# Interface mutations in an antibody Fv against a Flavobacterium DUF4296 protein

Target, a DUF4296 domain-containing protein from Flavobacterium, or possibly one domain of it: MKKIFAFVVLFFAFTMNSFAQQEEVREEIALLAKSDAKEITEYLELGDTELSDFYRLFYYKHDELSKSTNEERKAVISKSVKASIEASITPDKLKKLNTNPKLFKKLTH

Starting Fv: VH: QVQLLQSGAELVRPGASVTLSCKASGYNFEFYTIHWVKQTPVRGLDWIGAFLPLFDVTASNQKVKGRAILTADKSSSTAYMELRSLTSEDSAVYYCTRETISKKFTVWGTGTTVTVSS VL: DVLMTQTPLSLPVSLGGQASISCRSSQSLYHKYLGNQLEWYLQKPGQSPKLLIYKASNRFSGVPDRFSGSGSGTDFTLKISRVETEDLGVYYCFQNLYYPLTFGGGTKLEIK

This is the structural model for those sequences.
Amino acid sequence: MKKIFAFVVLFFAFTMNSFAQQEEVREEIALLAKSDAKEITEYLELGDTELSDFYRLFYYKHDELSKSTNEERKAVISKSVKASIEASITPDKLKKLNTNPKLFKKLTH
Amino acid sequence: QVQLLQSGAELVRPGASVTLSCKASGYNFEFYTIHWVKQTPVRGLDWIGAFLPLFDVTASNQKVKGRAILTADKSSSTAYMELRSLTSEDSAVYYCTRETISKKFTVWGTGTTVTVSS
Amino acid sequence: DVLMTQTPLSLPVSLGGQASISCRSSQSLYHKYLGNQLEWYLQKPGQSPKLLIYKASNRFSGVPDRFSGSGSGTDFTLKISRVETEDLGVYYCFQNLYYPLTFGGGTKLEIK
Repeated sequence: MKKIFAFVVLFFAFTMNSFAQQEEVREEIALLAKSDAKEITEYLELGDTELSDFYRLFYYKHDELSKSTNEERKAVISKSVKASIEASITPDKLKKLNTNPKLFKKLTH
Repeated sequence: QVQLLQSGAELVRPGASVTLSCKASGYNFEFYTIHWVKQTPVRGLDWIGAFLPLFDVTASNQKVKGRAILTADKSSSTAYMELRSLTSEDSAVYYCTRETISKKFTVWGTGTTVTVSS
Repeated sequence: DVLMTQTPLSLPVSLGGQASISCRSSQSLYHKYLGNQLEWYLQKPGQSPKLLIYKASNRFSGVPDRFSGSGSGTDFTLKISRVETEDLGVYYCFQNLYYPLTFGGGTKLEIK
């Protein structure tokens, strides 16, 4: 049983009030999110459920970064995304991701 | 005015297959997941599965695995569900619904009634 | 699979009265980052379902404040104060935390 699969699907949409109310996709943001989601899932050899879940996480990241006007808020967003990635994958996948700090930084910023 | 327009009623024989369509308008089709939901008077609403055109990926209820095939045509903004090896238990109203980026079902299709009769 | 048990199956009420619908899940729907991943939908006669409540207690846009959701973990309640004719139909709870996604069995709200 994989609690992580279900948690990944859901755990990012509600960390920000404005995002939790958002219904419509901004295309520019979606394409950035698609790129990040494909990168992490290909690198970590994750499945289709994780691909869709990470798309939502990275949509949140890029959407919030695009709206942010100061570096303190961007740092909060990056920390939240990093924590969400760490909670979403198994310990062995996290070890693999940590061996590529360049990718991990790209995914969280 | 996001809309999901579903195909008309289907009368089919046991053992056959049927393909239901769900045509989307008013938004950029490929960026949203479409879910399919079965409704019967006895069991109410049952989730069947989901398809995200952006990645061409599906998830489905194990109870219908192998019988329910979810696809889409991006050029016509239409989602499809093929149900194979039909039995009388597949007689139901089938809805498509669009999932928002925050995983809410805020727009539902009009529903398609499928009747499987011997 | 997460079993969603709704009670009652049928709920007759007087116009202007109050209705209370219970939903219990076989597993906790609480997520430490996402909160309670429980939604309520209404299907009015002859219509498709509509979202009423998300995250157990948040009203969706346009939903009157006489609808309120509460609960956490495995026990959730939808309350409707001052029931009106447009409130009639079947109410479903829904969980979107665990695959397969699952609905409750429904509660039909009807006038006495």

The site was mostly helical. It comprised the loop E23 to V25, a stretch from E27 to K38, and another from D48 to Y59. Binder residues are labelled HC or LC for the heavy or light chain, and unlabelled residues belong to the target. Numbering is sequential along each chain.

At the start, CDR-H1 lay against E24 to L31, CDR-H2 covered K34, K38, D48, L51 and Y55, and CDR-H3 formed salt bridges with E24 and R56. The LC mainly met hydrophobic residues near the target's N terminus. All structures and binding outcomes described here were computed predictions, not measurements.

Each variant was made from, and compared with, the best design so far, called the template.

## The CDR3 loops and their surroundings

LC Y98->F removed the hydroxyl from a CDR-L3 tyrosine that rested on A6. Predicted binding was unchanged, and the starting design remained the template. The phenylalanine only grazed I4, suggesting that neither the hydroxyl nor the A6 contact contributed much.

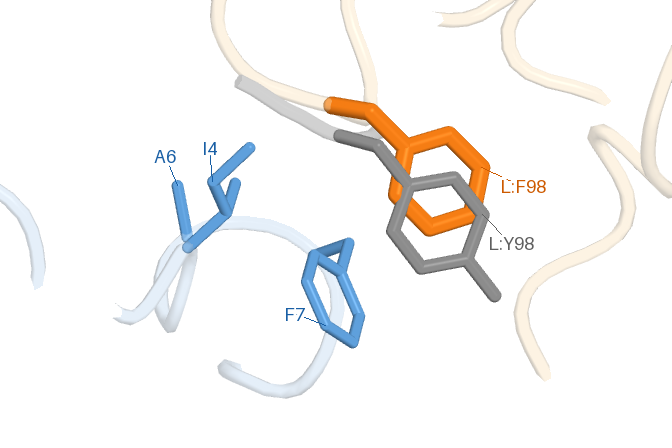
LC Y98->F near I4, A6 and F7, with the old side chain gray, the new one orange and target residues blue. Only one of the repeated predictions is pictured each time, with dashes for its possible hydrogen bonds; the text follows the consensus of the predictions, so the two can differ.

HC N28->K was paired with HC S102->N. The original asparagine hydrogen-bonded to E27, while the serine brushed A20 and Q22. The pair was predicted to be neutral and was not kept. HC K28 scarcely reached E27 despite their opposite charges. HC N102 hydrogen-bonded to E23 and the Q22 backbone, and HC I101 gained a backbone bond to E23, but LC Y99 left T49. Gains and losses may have cancelled.

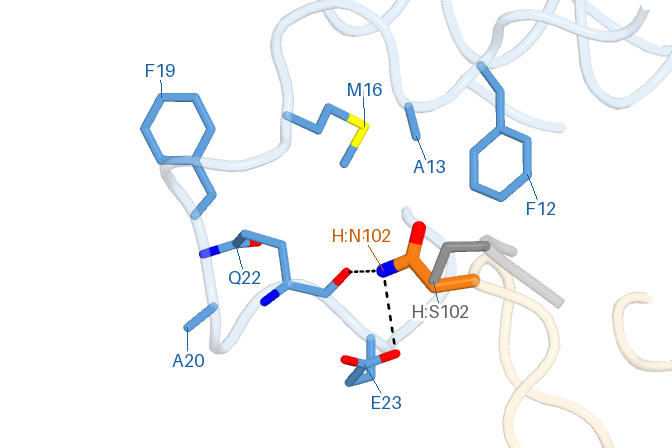
HC S102->N with target residues including A20, Q22 and E23.

HC E99->D shortened the acidic side chain that formed a salt bridge with R56. The variant ranked level with the template and was set aside. Aspartate kept the bridge, so either length of acid appeared to serve. A new salt bridge from HC K103 to D53 and LC contacts with M16 and A20 brought no evident advantage.

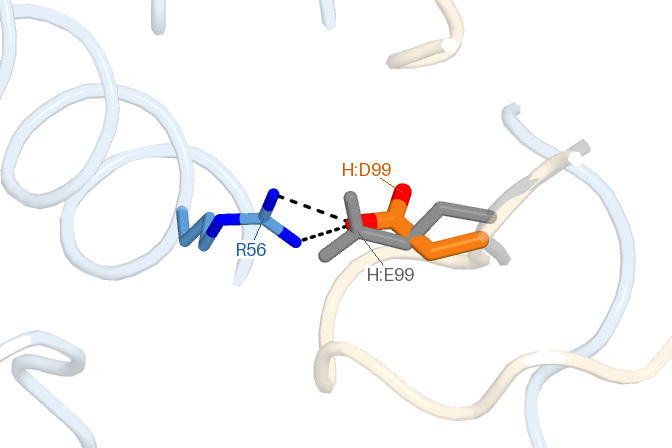
HC E99->D beside R56.

HC E99->N removed the charge from the same partner of R56, and LC Y54->I replaced a framework tyrosine in marginal contact with Q21. Predicted binding was greatly reduced, and both were dropped. The complex could not be modelled reliably. Loss of the salt bridge was a plausible cause, given that aspartate had been tolerated, but the LC mutation could also have contributed.

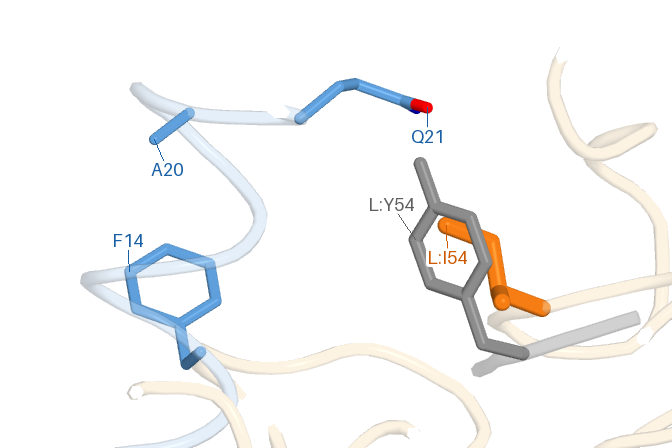
LC Y54->I with F14, A20 and Q21.

## CDR-H2 and the flank of CDR-H3

HC V57->I added one carbon to a side chain lying against D48. This was predicted to improve binding, and the variant became the template. The pose shifted, with isoleucine reaching L51 as well as D48. Its extra length probably extended the hydrophobic contact at L51, a residue that HC F55 also touched.

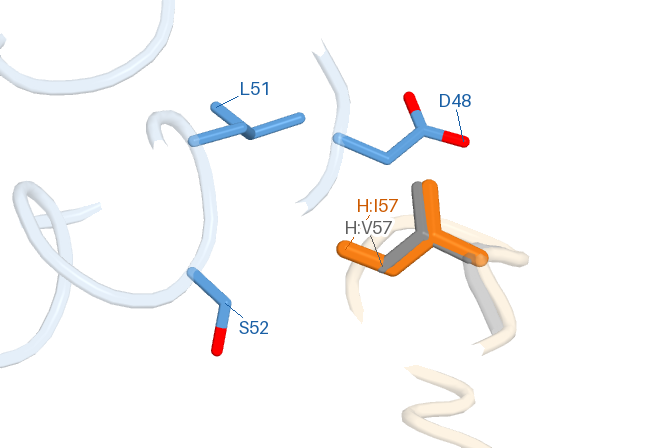
HC V57->I beside D48, L51 and S52.

HC K104->T replaced a lysine that had no consistent target contact in the new template. The ranking hardly moved, so lysine stayed. Threonine hydrogen-bonded to Q21, but HC I57 lost L51, HC I101 lost Y55, and the HC T100 backbone lost its bond to R56. Those losses may have offset the new bond.

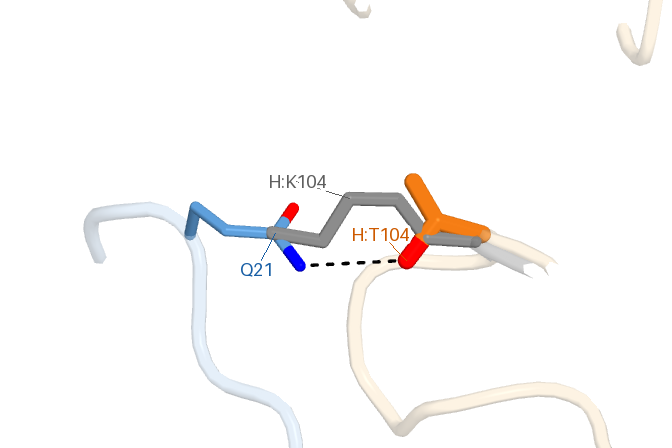
HC K104->T near Q21, with the old binder laid onto the new pose.

HC L54->P put proline in place of a leucine that sat against K34 and Y55. The mutation was predicted to be deleterious and was discarded. In a shifted pose, proline still touched Y55 but met K34 through a backbone hydrogen bond. Contacts appeared elsewhere with S52 and E23, while HC I101 lost Y55 and HC T100 lost R56. The small, rigid ring probably could not replace leucine's packing along the hydrocarbon stem of K34.

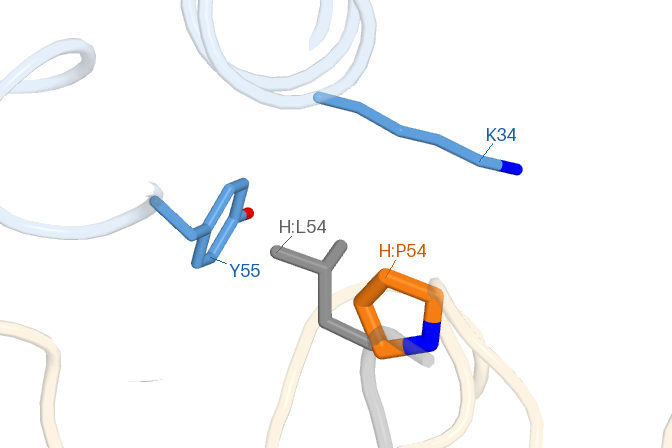
HC L54->P with K34 and Y55.

HC L54->R gave the same position, beside K34 and Y55, a long, positively charged side chain. It ranked far worse, and leucine was retained. No dependable pose emerged. Repulsion from K34 and the difficulty of fitting a bulky charged group into a packing site were both possible reasons.

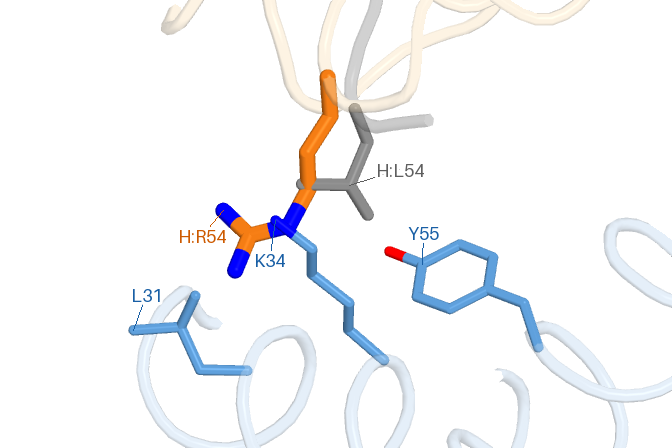
HC L54->R laid onto the earlier design's pose, with L31, K34 and Y55.

## Around target V25

HC N28->D and HC Y32->W changed two CDR-H1 residues together. The asparagine touched and hydrogen-bonded to E27; the tyrosine lay on V25 and hydrogen-bonded to E24 and the V25 backbone. The variant was inferior by the score and was not carried forward. The pose moved, and HC D28 sat close to the likewise negative E27. Tryptophan covered E23 to V25 but made neither of tyrosine's hydrogen bonds. Repulsion, the missing bonds, or both could have been responsible.

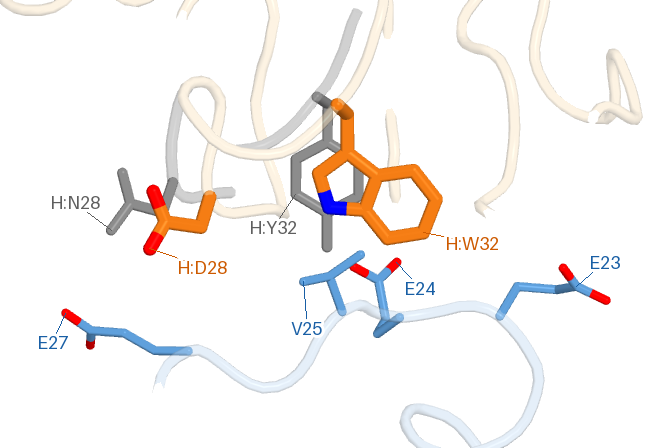
HC Y32->W and HC N28->D with E23, E24, V25 and E27.

HC I101->M altered a CDR-H3 residue that nestled among V25, Y55 and Y59 while its backbone bonded to R56. Predicted binding was improved, and HC M101 joined HC I57 in the template. Methionine preserved those contacts and also packed against F19 and R56. Nearby, Y55 gained a hydrogen bond from the HC F31 backbone and a contact with HC L52. A longer, unbranched side chain probably fitted this largely hydrophobic recess more closely.

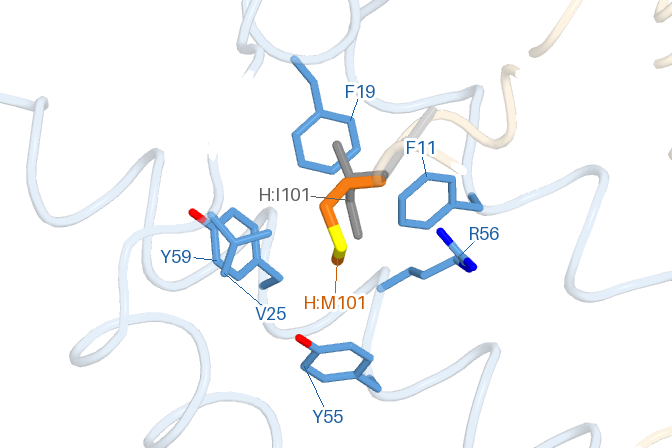
HC I101->M with F19, V25, Y55, R56 and Y59, the old binder laid onto the new pose.

## The light-chain loops and the K34 patch

LC L34->V shortened a CDR-L1 leucine in contact with L10. It was predicted to be neutral, leaving the template as it was. Valine settled against F11 instead, and HC M101 lost F19. This suggested a loosely specified LC contact, and implied that methionine's advantage did not depend on F19.

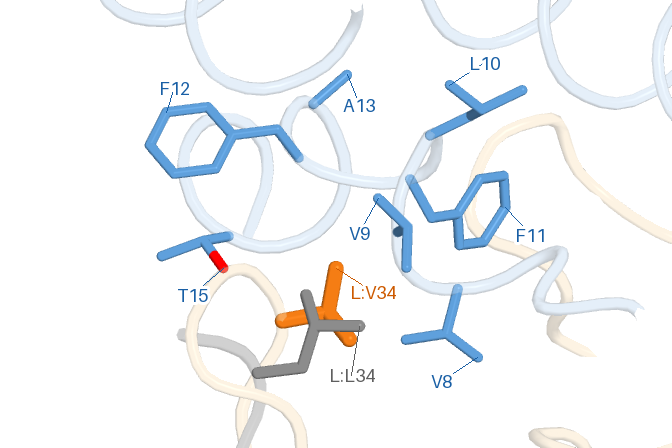
LC L34->V beside the target segment containing L10 and F11.

LC N58->D and LC N96->R introduced opposite charges in CDR-L2 and CDR-L3. The first asparagine touched M16, and the second had no regular target partner. The variant was equivalent by the score and was not adopted. After a pose shift, the aspartate had no lasting contact and the arginine just reached A6; HC L52 also lost Y55, and HC M101 lost F19. Neither charge appeared to find a useful partner.

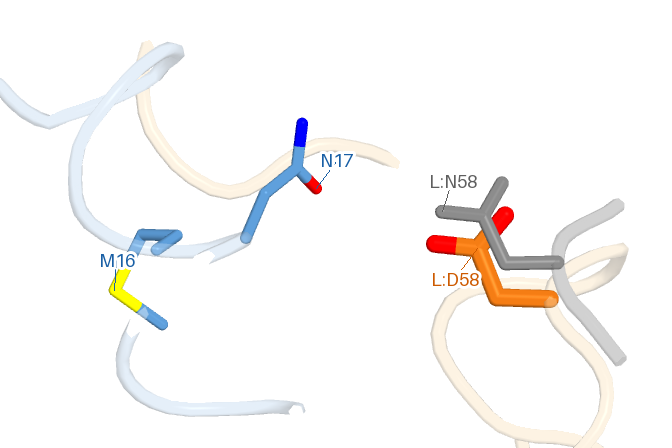
LC N58->D near M16 and N17.

HC L54->T changed the leucine against K34 and Y55, while LC L97->F enlarged a residue that by then had no stable target contact. Predicted binding stayed about the same, and neither was kept. Threonine maintained both packing contacts, and phenylalanine reached I4. HC E30 gained a salt bridge with K34, and HC N28 a hydrogen bond to E27. Unlike proline, threonine may have been tolerated because it still lay along K34, although compensation from the LC mutation could not be excluded.

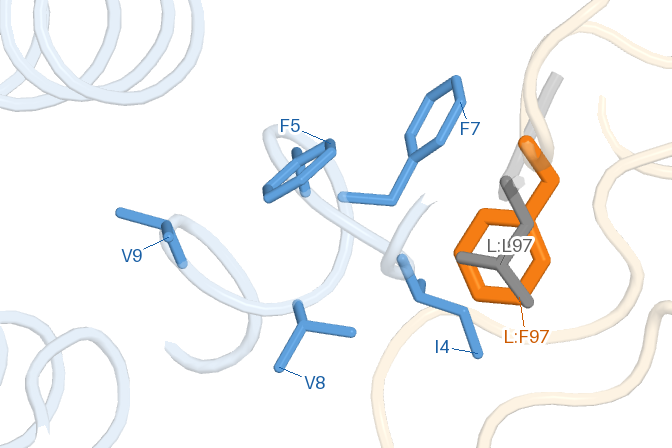
LC L97->F with I4, F5, F7, V8 and V9.

## The CDR1 loops and the S52 patch

HC F31->G removed an aromatic side chain that spanned V25, E27, A30 and L31, from a residue whose backbone bonded to Y55. This was predicted to impair binding severely, and phenylalanine stayed. The pose shifted, and glycine kept only the backbone bond. A new bond from the HC L54 backbone to K34 did not compensate. The ring was probably a major hydrophobic anchor, and glycine may also have loosened the loop.

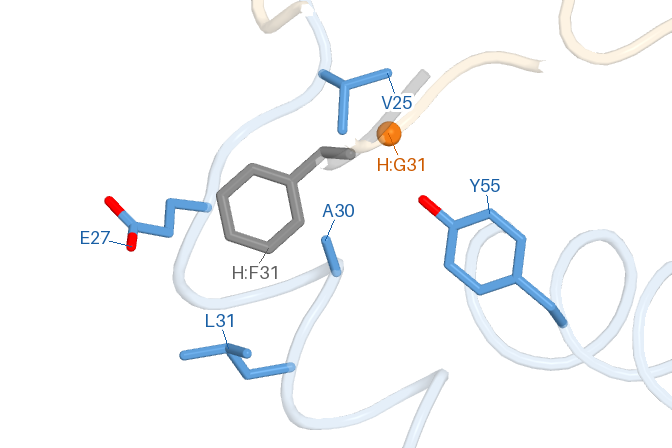
HC F31->G with V25, E27, A30, L31 and Y55.

HC N28->L and HC T33->Q replaced residues that made only glancing contact in this template, with E27 and R56 respectively. The variant ranked better, and both mutations entered the template. Leucine packed against E27, presumably along its nonpolar portion, while the longer glutamine reached S52 with a hydrogen bond. HC K104 also regained a bond to the A20 backbone. Both positions had acquired firmer contacts, but neither mutation was tested alone, so the credit could not be assigned.

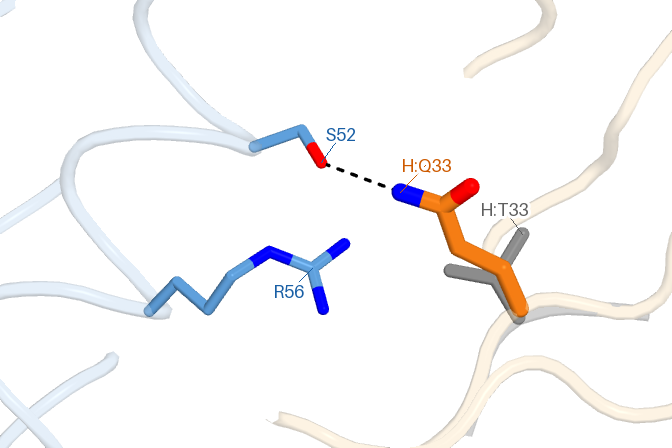
HC T33->Q beside S52 and R56.

LC Y33->L exchanged a CDR-L1 ring, now resting on S84, for a smaller aliphatic group. The effect was predicted to be neutral, and the template kept tyrosine. The pose shifted, leucine only skimmed S84, and HC K104 lost its bond to A20. Neither contact seemed essential.

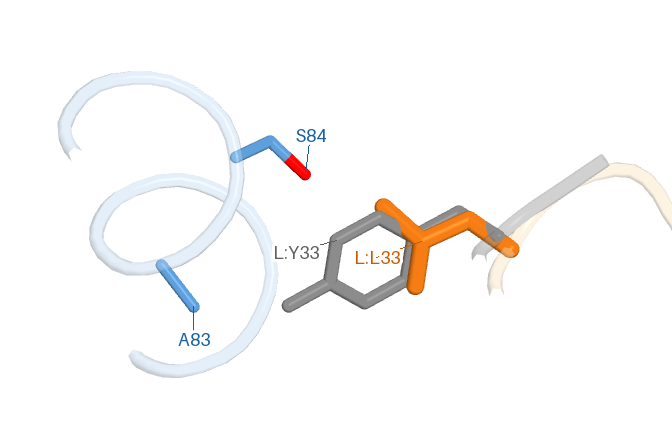
LC Y33->L near A83 and S84.

HC Y32->E substituted an acid for the tyrosine that covered V25 and hydrogen-bonded to E24 and the V25 backbone. The variant was far inferior by the score and was rejected. Its placement on the target was too uncertain to read contacts from. Glutamate probably sacrificed the ring's packing while bringing negative charge toward E24. Together with the tryptophan variant, this was consistent with a site suited to both tyrosine's ring and its hydroxyl.

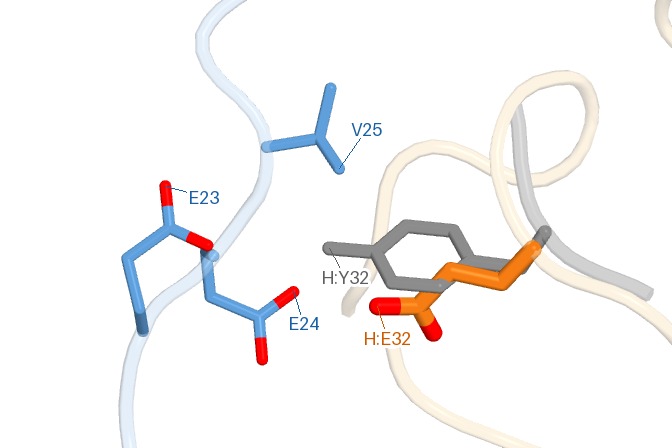
HC Y32->E laid onto the earlier design's pose, with E23, E24 and V25.

HC L52->S put a small polar residue in place of a CDR-H2 leucine that lightly touched target S52 and Y55. Predicted binding was reduced, so leucine was kept. The new serine made no persistent target contact, and HC I57 lost L51. Leucine's own faint contacts hardly explained the result; it may have supported the loop and positioned its neighbours.

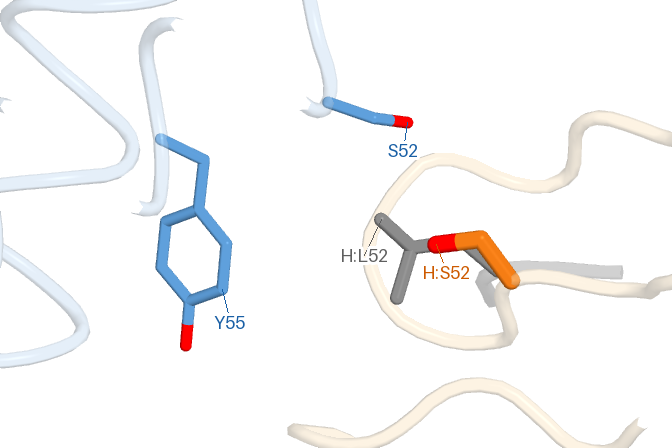
HC L52->S beside target S52 and Y55.

## The whole interface

The best design carried HC N28->L, HC T33->Q, HC V57->I and HC I101->M, with the LC unchanged. It ranked far better than the starting Fv, and its interface was predicted with confidence.

Final Fv: VH: QVQLLQSGAELVRPGASVTLSCKASGYLFEFYQIHWVKQTPVRGLDWIGAFLPLFDITASNQKVKGRAILTADKSSSTAYMELRSLTSEDSAVYYCTRETMSKKFTVWGTGTTVTVSS VL: DVLMTQTPLSLPVSLGGQASISCRSSQSLYHKYLGNQLEWYLQKPGQSPKLLIYKASNRFSGVPDRFSGSGSGTDFTLKISRVETEDLGVYYCFQNLYYPLTFGGGTKLEIK

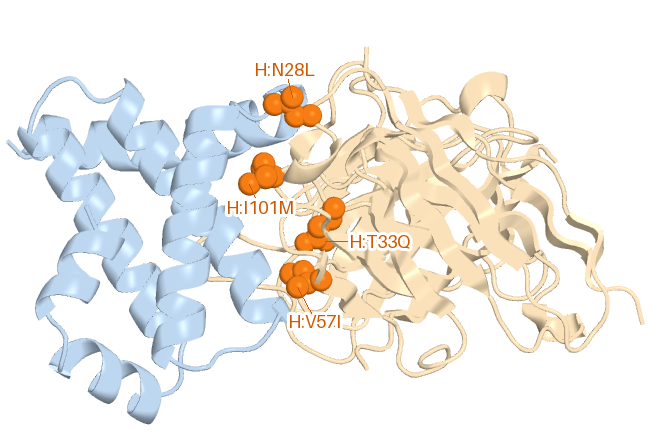
The final complex, with the target pale blue, the binder pale orange and side chains that differ from the start as orange spheres.

The predictions favored an interface carried by the heavy chain, with hydrophobic packing around V25, L31, L51, Y55 and Y59. This meant an aromatic ring at HC F31, a long, flexible nonpolar side chain at HC M101, and enough reach at HC I57 to meet L51. HC L52 appeared to need its hydrophobic bulk, and HC L54 an uncharged side chain able to lie against K34 and Y55. HC F55 also packed broadly, but was never varied.

Around that core, the favored polar contacts were those of HC Y32 with E24 and the V25 backbone, and of HC E99, or aspartate in its place, with R56. HC R98 paired with E24, though its contribution was untested. HC L28 against E27 and HC Q33 bonded to S52 were favored as a pair. Mutations confined to the LC made little predicted difference.

The predictions disfavored stripping bulk from HC F31 or HC L52, replacing HC L54 with proline or arginine, and replacing HC Y32 with glutamate. Double mutants also cautioned against neutralizing HC E99, placing an acid beside E27, or trading the hydrogen bonds of HC Y32 for a larger ring.